# A minibinder against a bacterial HTH MarR-type domain-containing protein

Target: MKMEYQVGFLLSRATGAMNNFVNRILKENGLADISVAYFAVLQALWDNDGISISDLGEKAKLEKSTMTSLIDRMEGAGLLKREDHPTDRRSYKIFLTPRGEELEEKLDQVVSMAYNHLTRGVPEKDLQKAIAICKKLIENAE

Starting binder: PSRRFRIVMKARHGERVVIHDLVVSERSLAPMVRGARGTADRFIEENKDEPGEIVTSITVEELPQ

Co-folded model of the target and the binder:
Amino acid sequence: MKMEYQVGFLLSRATGAMNNFVNRILKENGLADISVAYFAVLQALWDNDGISISDLGEKAKLEKSTMTSLIDRMEGAGLLKREDHPTDRRSYKIFLTPRGEELEEKLDQVVSMAYNHLTRGVPEKDLQKAIAICKKLIENAE
Amino acid sequence: PSRRFRIVMKARHGERVVIHDLVVSERSLAPMVRGARGTADRFIEENKDEPGEIVTSITVEELPQ
Repeated sequence: MKMEYQVGFLLSRATGAMNNFVNRILKENGLADISVAYFAVLQALWDNDGISISDLGEKAKLEKSTMTSLIDRMEGAGLLKREDHPTDRRSYKIFLTPRGEELEEKLDQVVSMAYNHLTRGVPEKDLQKAIAICKKLIENAE
Repeated sequence: PSRRFRIVMKARHGERVVIHDLVVSERSLAPMVRGARGTADRFIEENKDEPGEIVTSITVEELPQ
């Protein structure tokens, strides 16, 4: 396989494998209704609760079409709720429910231990380089 | 039914405390013990240049069926 093809292919495969592992640990801890796909949105809300869907999508680095279906599923799982923005008629504010707030510690434990296993044997500097590379690839594709 | 295990990782440096307490199946035990070690090692690395004792522990207990 040519080197220029390997970046996209292997990133996709690595993401799938890592997500499957994390989802398995979630299930083993009684969180089968929580998908690793929710993490970027949850992380953004744990940092800044009560923001618009537009701001949330920007912070989570997700496209608007992805955000709509993801918010619907997370609301159905009882993790977040929509409330009318008090001064901006164009948007709803997204808030964590008590369940969404309470999950922060458990989900941090799952993600921390799972990702430390998944990145074992990779020097810190190489992880930092990998992050920078992924950010650049995302930027180039926008 | 699959055997289940509780993994508890504790790390402390002065007032900084991290506790991870998870249940895993037998299939996930070895990887998640490695994950707990990695978490403890990162805590040590992040705090090694600051004064004070660093204490970490990892315990594993098989849970009853």

Every structure and binding outcome here is a computer prediction, and none has been measured in an experiment.

## The helix entrance and the second strand

As for S28D, the binder ends up with better predicted binding. Near the start of the binder's helix, serine hydrogen-bonds to target R24 and E28. Aspartate instead forms a salt bridge with R24 and rests against target I25, so charge pairing plausibly explains the gain. Target E28 gives up its hydrogen bonds to binder S25 and pairs with binder R4. This mutant becomes the template, the design on which further substitutions are made.

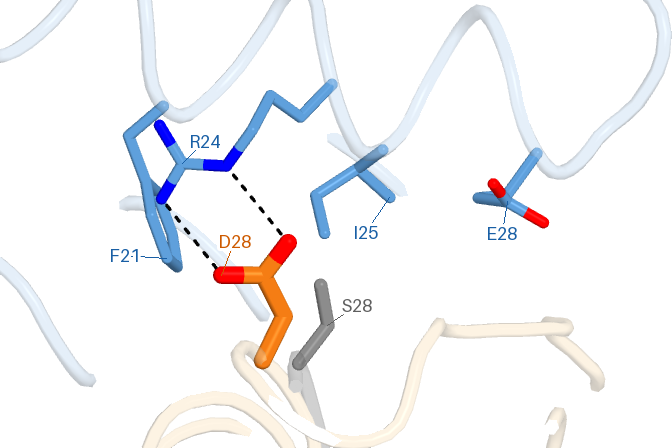
S28D beside target F21, R24, I25 and E28, with the old side chain gray, the new one orange and target residues blue. In every panel, a dashed line is a polar contact in that particular model; the text counts only contacts that most of the models share.

All told, the L22F/P31A/G35D mutant is predicted to bind far more weakly than the template. On the second strand, phenylalanine gains target K106 but loses leucine's contacts with N29 and M113. In the helix, A31 no longer reaches target F21, and D35 puts a charge against the nonpolar target M113. Binder I7 and H20 also leave that methionine. Hydrophobic packing seems to loosen, though no one substitution can be blamed.

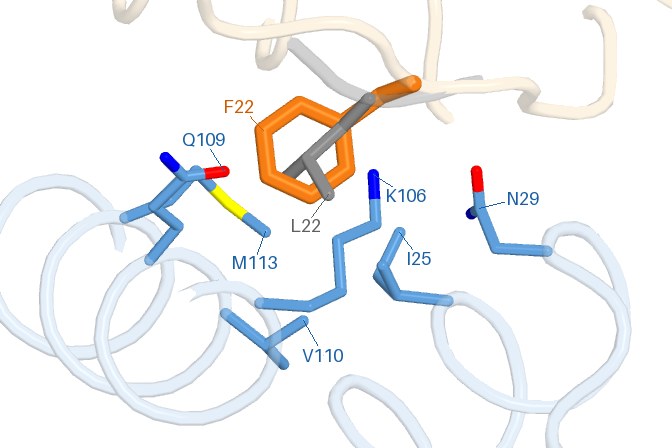
L22F among target I25, N29, K106, Q109, V110 and M113.

V23I may leave the binder about as potent as the template in the model. This strand position hydrogen-bonds to target N29 through its backbone, which either branched side chain allows. The template keeps valine.

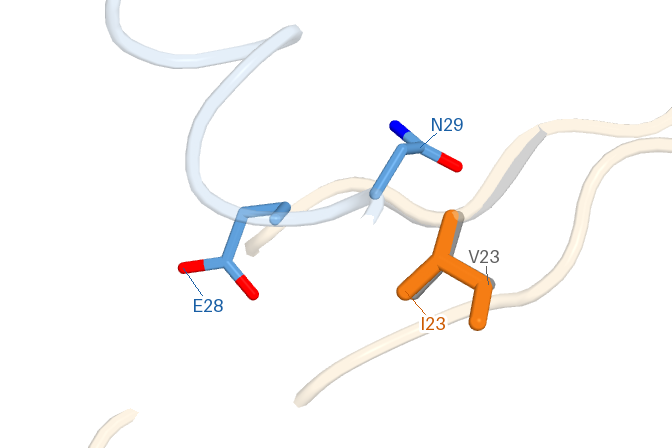
V23I near target E28 and N29.

If the binder takes on R4I/L22F/R27K, its predicted engagement with the target is severely impaired. Isoleucine on the first strand cannot form the salt bridge with target E28, phenylalanine again replaces a well-packed leucine, and lysine retains a positive charge near target R24. The model cannot place this mutant reliably, so the contributions stay unresolved.

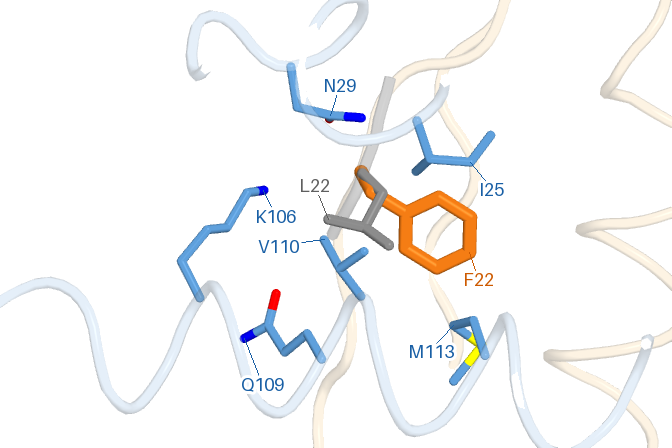
L22F with target I25, N29, K106, Q109, V110 and M113.

As a variant of the template, D21E is a much weaker binder by prediction. The backbone of this strand residue hydrogen-bonds to target K106 and Q109, and glutamate keeps only the bond to K106. Binder L22 loses target N29 and Q109, and binder I7 loses target M113. A new backbone bond from binder G35 to target N116 does not compensate. With the charge unchanged, the longer side chain may be shifting the strand.

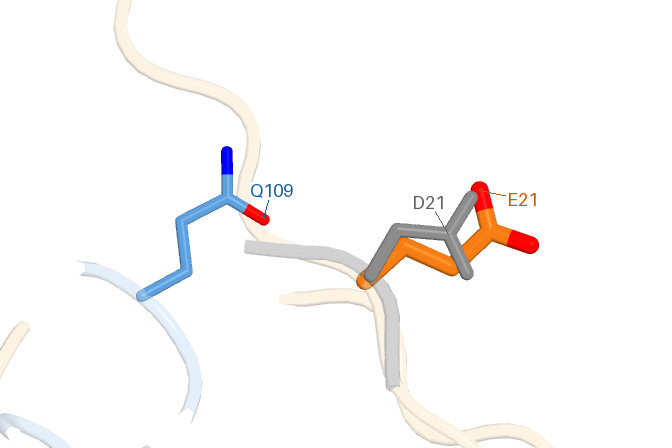
D21E beside target Q109.

With D21A/V23A/D28A, modelled binding ends up far worse. No dependable pose emerges. Alanine cannot make the salt bridge from position 28 to target R24. It could still offer backbone bonds at positions 21 and 23, but the original side chains may help hold the strand in place.

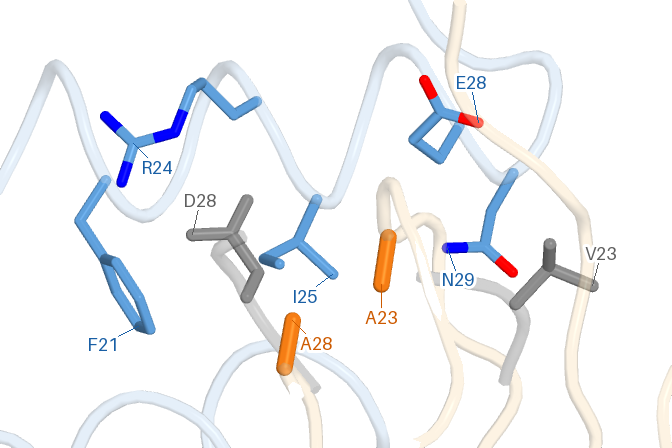
D28A and V23A laid onto the template's pose, with target F21, R24, I25, E28 and N29.

## The middle of the helix

Overall, the G35V mutant is expected to bind much more weakly. Glycine only grazes target M113, N116 and H117, whereas valine presses against them. Other contacts appear too, but binder I7, L22 and P31 lose target M113, N29 and F21, respectively. The helix probably lies so close to the target here that a side chain acts as a wedge.

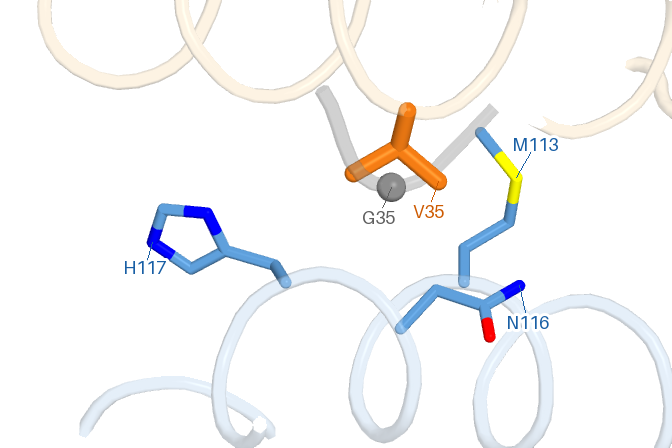
G35V facing target M113, N116 and H117.

A36V may make the binder far less potent, according to the prediction. Alanine fits against target M113, yet the larger valine scarcely meets it. Binder I7 also loses M113, although binder G35 gains a backbone bond to target N116. Extra bulk seems to disturb the methionine's seat between helix and strands.

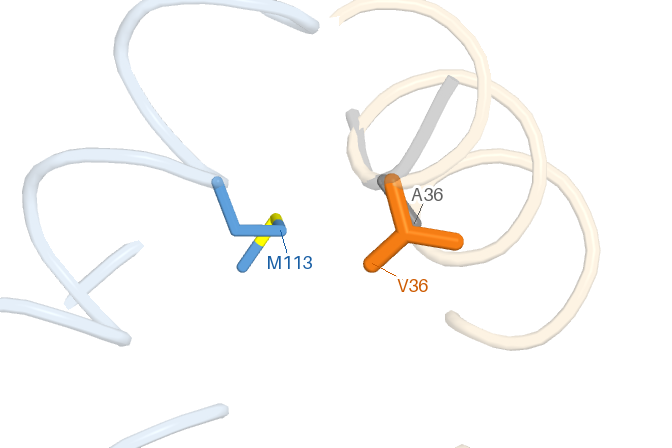
A36V beside target M113.

## The rim of the interface

If the binder adopts I19M/R27Y/R34D, its engagement will likely be preserved in the model. Strand position 19 only brushes target Q109 with either residue. In the helix, Y27 still lies against target R24 but without the like charge. D34 replaces a repulsion from target R120 with a salt bridge, keeps the hydrogen bond to target H117 and adds packing there. The contacts do not explain why better charge matching brings no net gain, and the template stands.

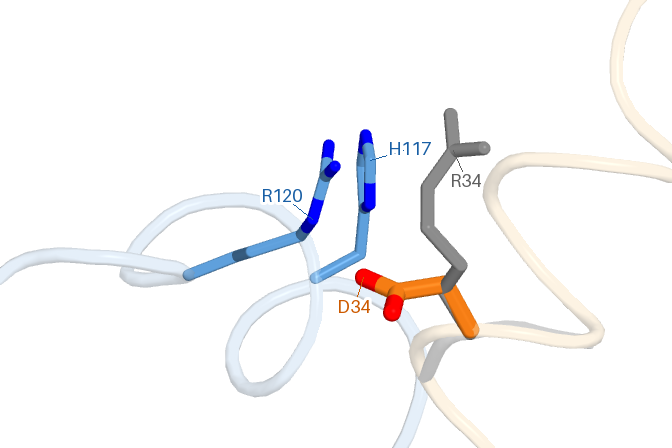
R34D near target H117 and R120.

Set against the template, V23E is a weaker predicted binder. The backbone bond to target N29 survives, and binder S25 regains its bonds to target E28. However, binder R4 loses its salt bridge with E28, and binder A36 leaves target M113. Since isoleucine is tolerated here, the trouble may be an acid placed near the target's own glutamate.

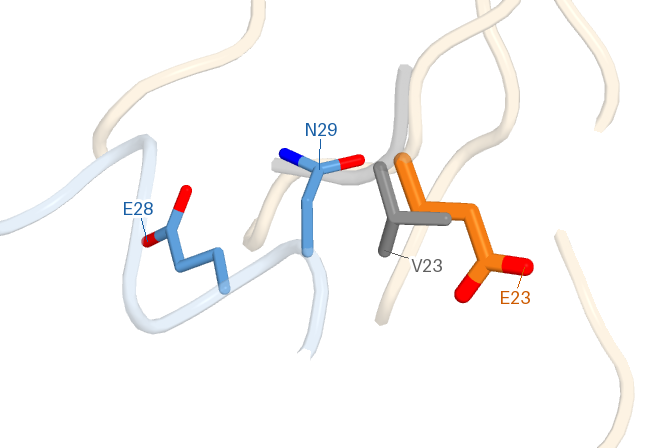
V23E near target E28 and N29.

## The surface around target S112 and N116

As for V23I/T39V/R42K, the binder comes out binding better in the prediction. I23 retains the backbone bond to target N29. On the helix, V39 trades threonine's hydrogen bonds to target S112 and N116 for packing against S112 and M113. K42 drops arginine's bond to S112 but keeps the one to N116 and lies against that residue. V23I alone is neutral, so the gain probably comes from the helix, perhaps through nonpolar cover for M113. This mutant is the new template.

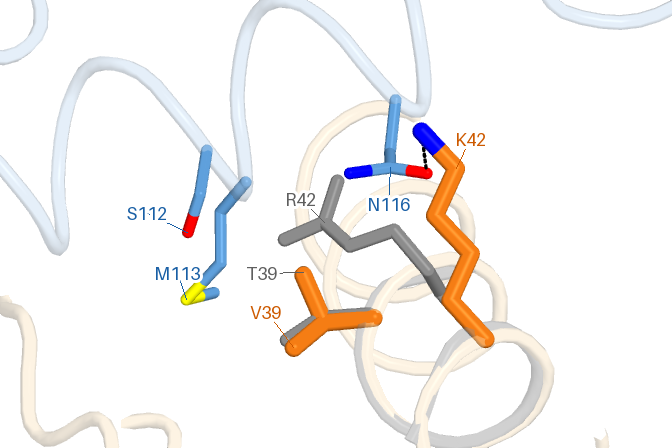
T39V and R42K with target S112, M113 and N116.

Taken together, H20W/L22W/K42T gives far weaker computed binding. W20 packs broadly but lacks histidine's hydrogen bond to target S112. W22 spreads onto target I25 and K106 and hydrogen-bonds to Q109, while the short T42 loses target N116. Binder D21 also loses its backbone bond to Q109, and binder I7 leaves target M113. The large rings may displace the strand even as they touch more surface.

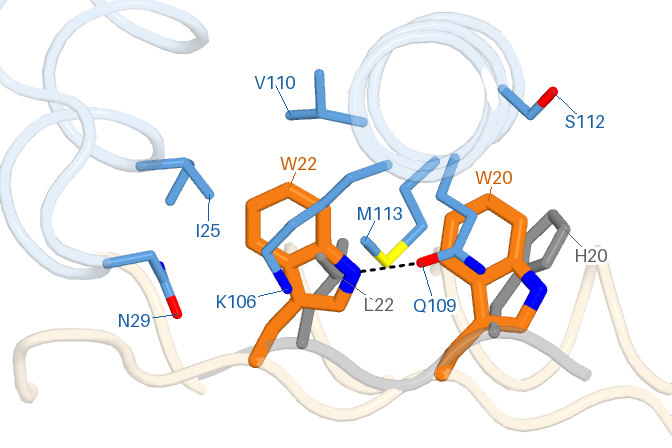
L22W and H20W among target I25, N29, K106, Q109, V110, S112 and M113.

V18A/V39A/E61T may render the binder less potent than the template, as modelled. Strand positions 18 and 61 make no lasting target contact before or after. A39 loses valine's packing and only skims target S112 and N116. That loss is the most direct explanation, although the other substitutions could affect the binder's fold.

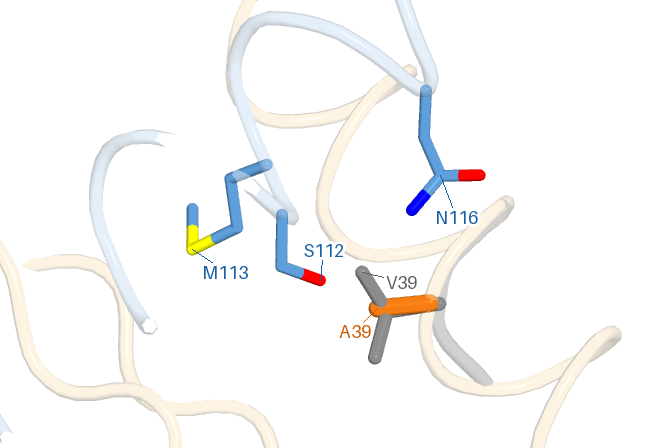
V39A beside target S112, M113 and N116.

If the binder takes on R27G/R34D/G38I, its predicted engagement is enhanced. G27 withdraws from target R24, removing a like-charge encounter, and D34 again pairs with target R120. I38 packs against target N116, which glycine hardly reached, while binder K42 loses its own packing there. Binder P31 adds a backbone bond to target H117. R34D appeared earlier in a neutral mutant, so its partners may matter, but none is tested alone. All three pass into the template.

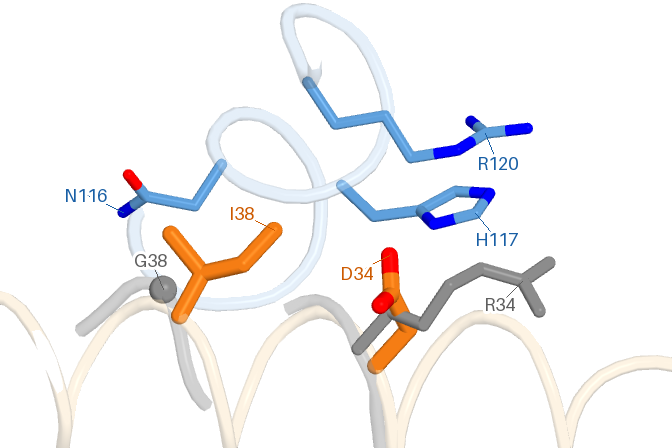
R34D and G38I with target N116, H117 and R120.

## The strand edge and the hydrophobic patch

Relative to the template, I23V/S25H/G35K is predicted to be a far weaker binder. The model finds no convincing arrangement for the complex. Valine has already served at position 23, and S25 only brushes target E28. Lysine at the close-fitting position 35 is the likeliest cause, given G35V, though the histidine may contribute.

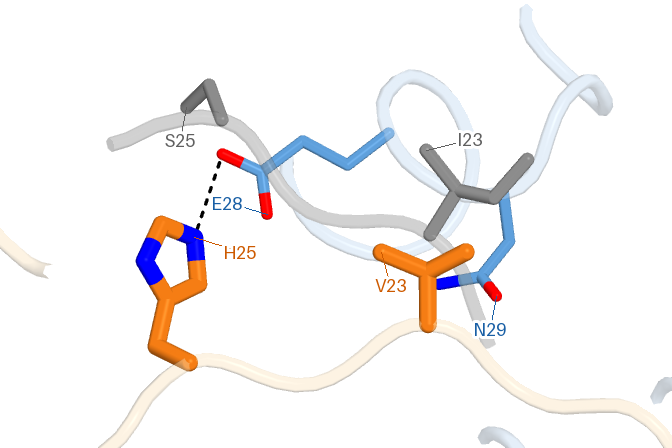
I23V and S25H near target E28 and N29.

With P31K/M32Y/A36R, expected binding ends up much worse. In the template's helix, P31 covers target F21 and H117, M32 lies among target F21, I25, M113 and A114, and A36 meets M113. Long charged side chains and a rigid ring presumably fit this largely nonpolar patch poorly, but the pose is too uncertain to show how.

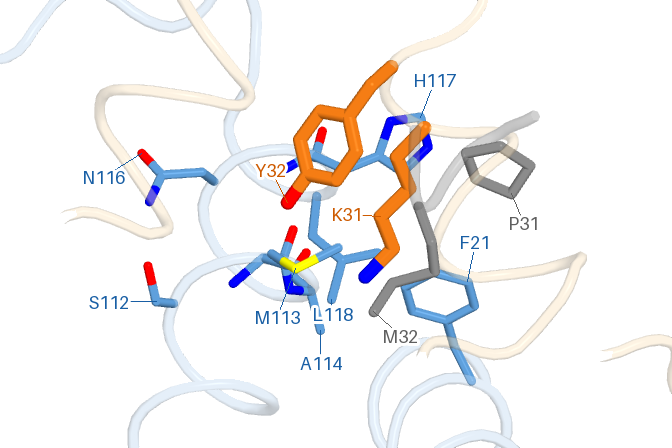
M32Y and P31K laid onto the template's pose, with target F21, S112, M113, A114, N116, H117 and L118.

All told, the L22W/V24N/D28V mutant binds far more weakly in the model. Its placement is also unreliable. Tryptophan enlarges a well-seated leucine, asparagine makes polar a strand position that skims target I25 and E28, and valine cannot form a salt bridge with target R24. Any of these could contribute.

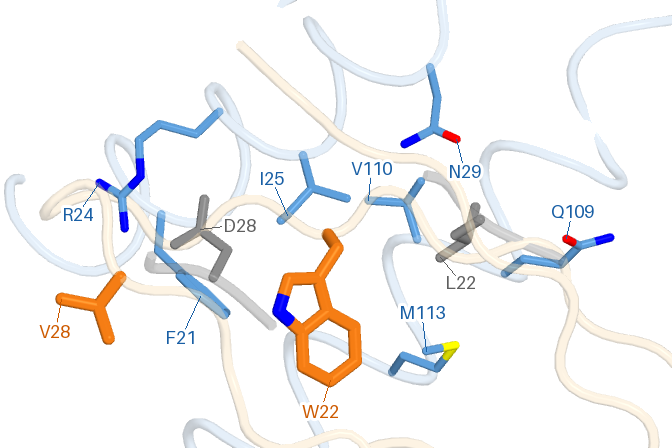
L22W and D28V laid onto the template's pose, with target F21, R24, I25, N29, Q109, V110 and M113.

## What the target asks of a binder

The best design carries V23I/R27G/S28D/R34D/G38I/T39V/R42K. It is predicted to bind far better than the starting binder, with a confidently modelled interface.

Final binder: PSRRFRIVMKARHGERVVIHDLIVSEGDLAPMVDGARIVADKFIEENKDEPGEIVTSITVEELPQ

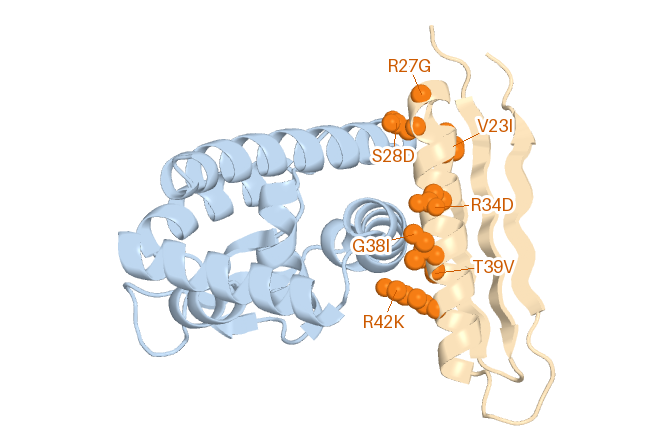
The final complex, with the target pale blue, the binder pale orange and side chains that differ from the start as orange spheres.

The predictions favor a close, mostly nonpolar fit around target M113, supplied by binder I7, H20, L22, M32, A36 and V39, with P31 and M32 covering target F21. Along the binder's strand, they favor aspartate at 21 and valine or isoleucine at 23, whose backbones bond to target K106, Q109 and N29.

At the rim, the favored design matches charges: binder D28 with target R24, binder R4 with target E28 and, with less evidence of benefit, binder D34 with target R120. Binder I38 and K42 meet target N116, and binder H20 hydrogen-bonds to target S112.

The predictions argue against enlarging binder G35 or A36 and against glutamate at 21 or 23. Aromatic residues at 22 also fare badly, though they are seen only alongside other substitutions. On this surface, added bulk is favored only where it leaves the strand's backbone bonds and the packing around M113 intact.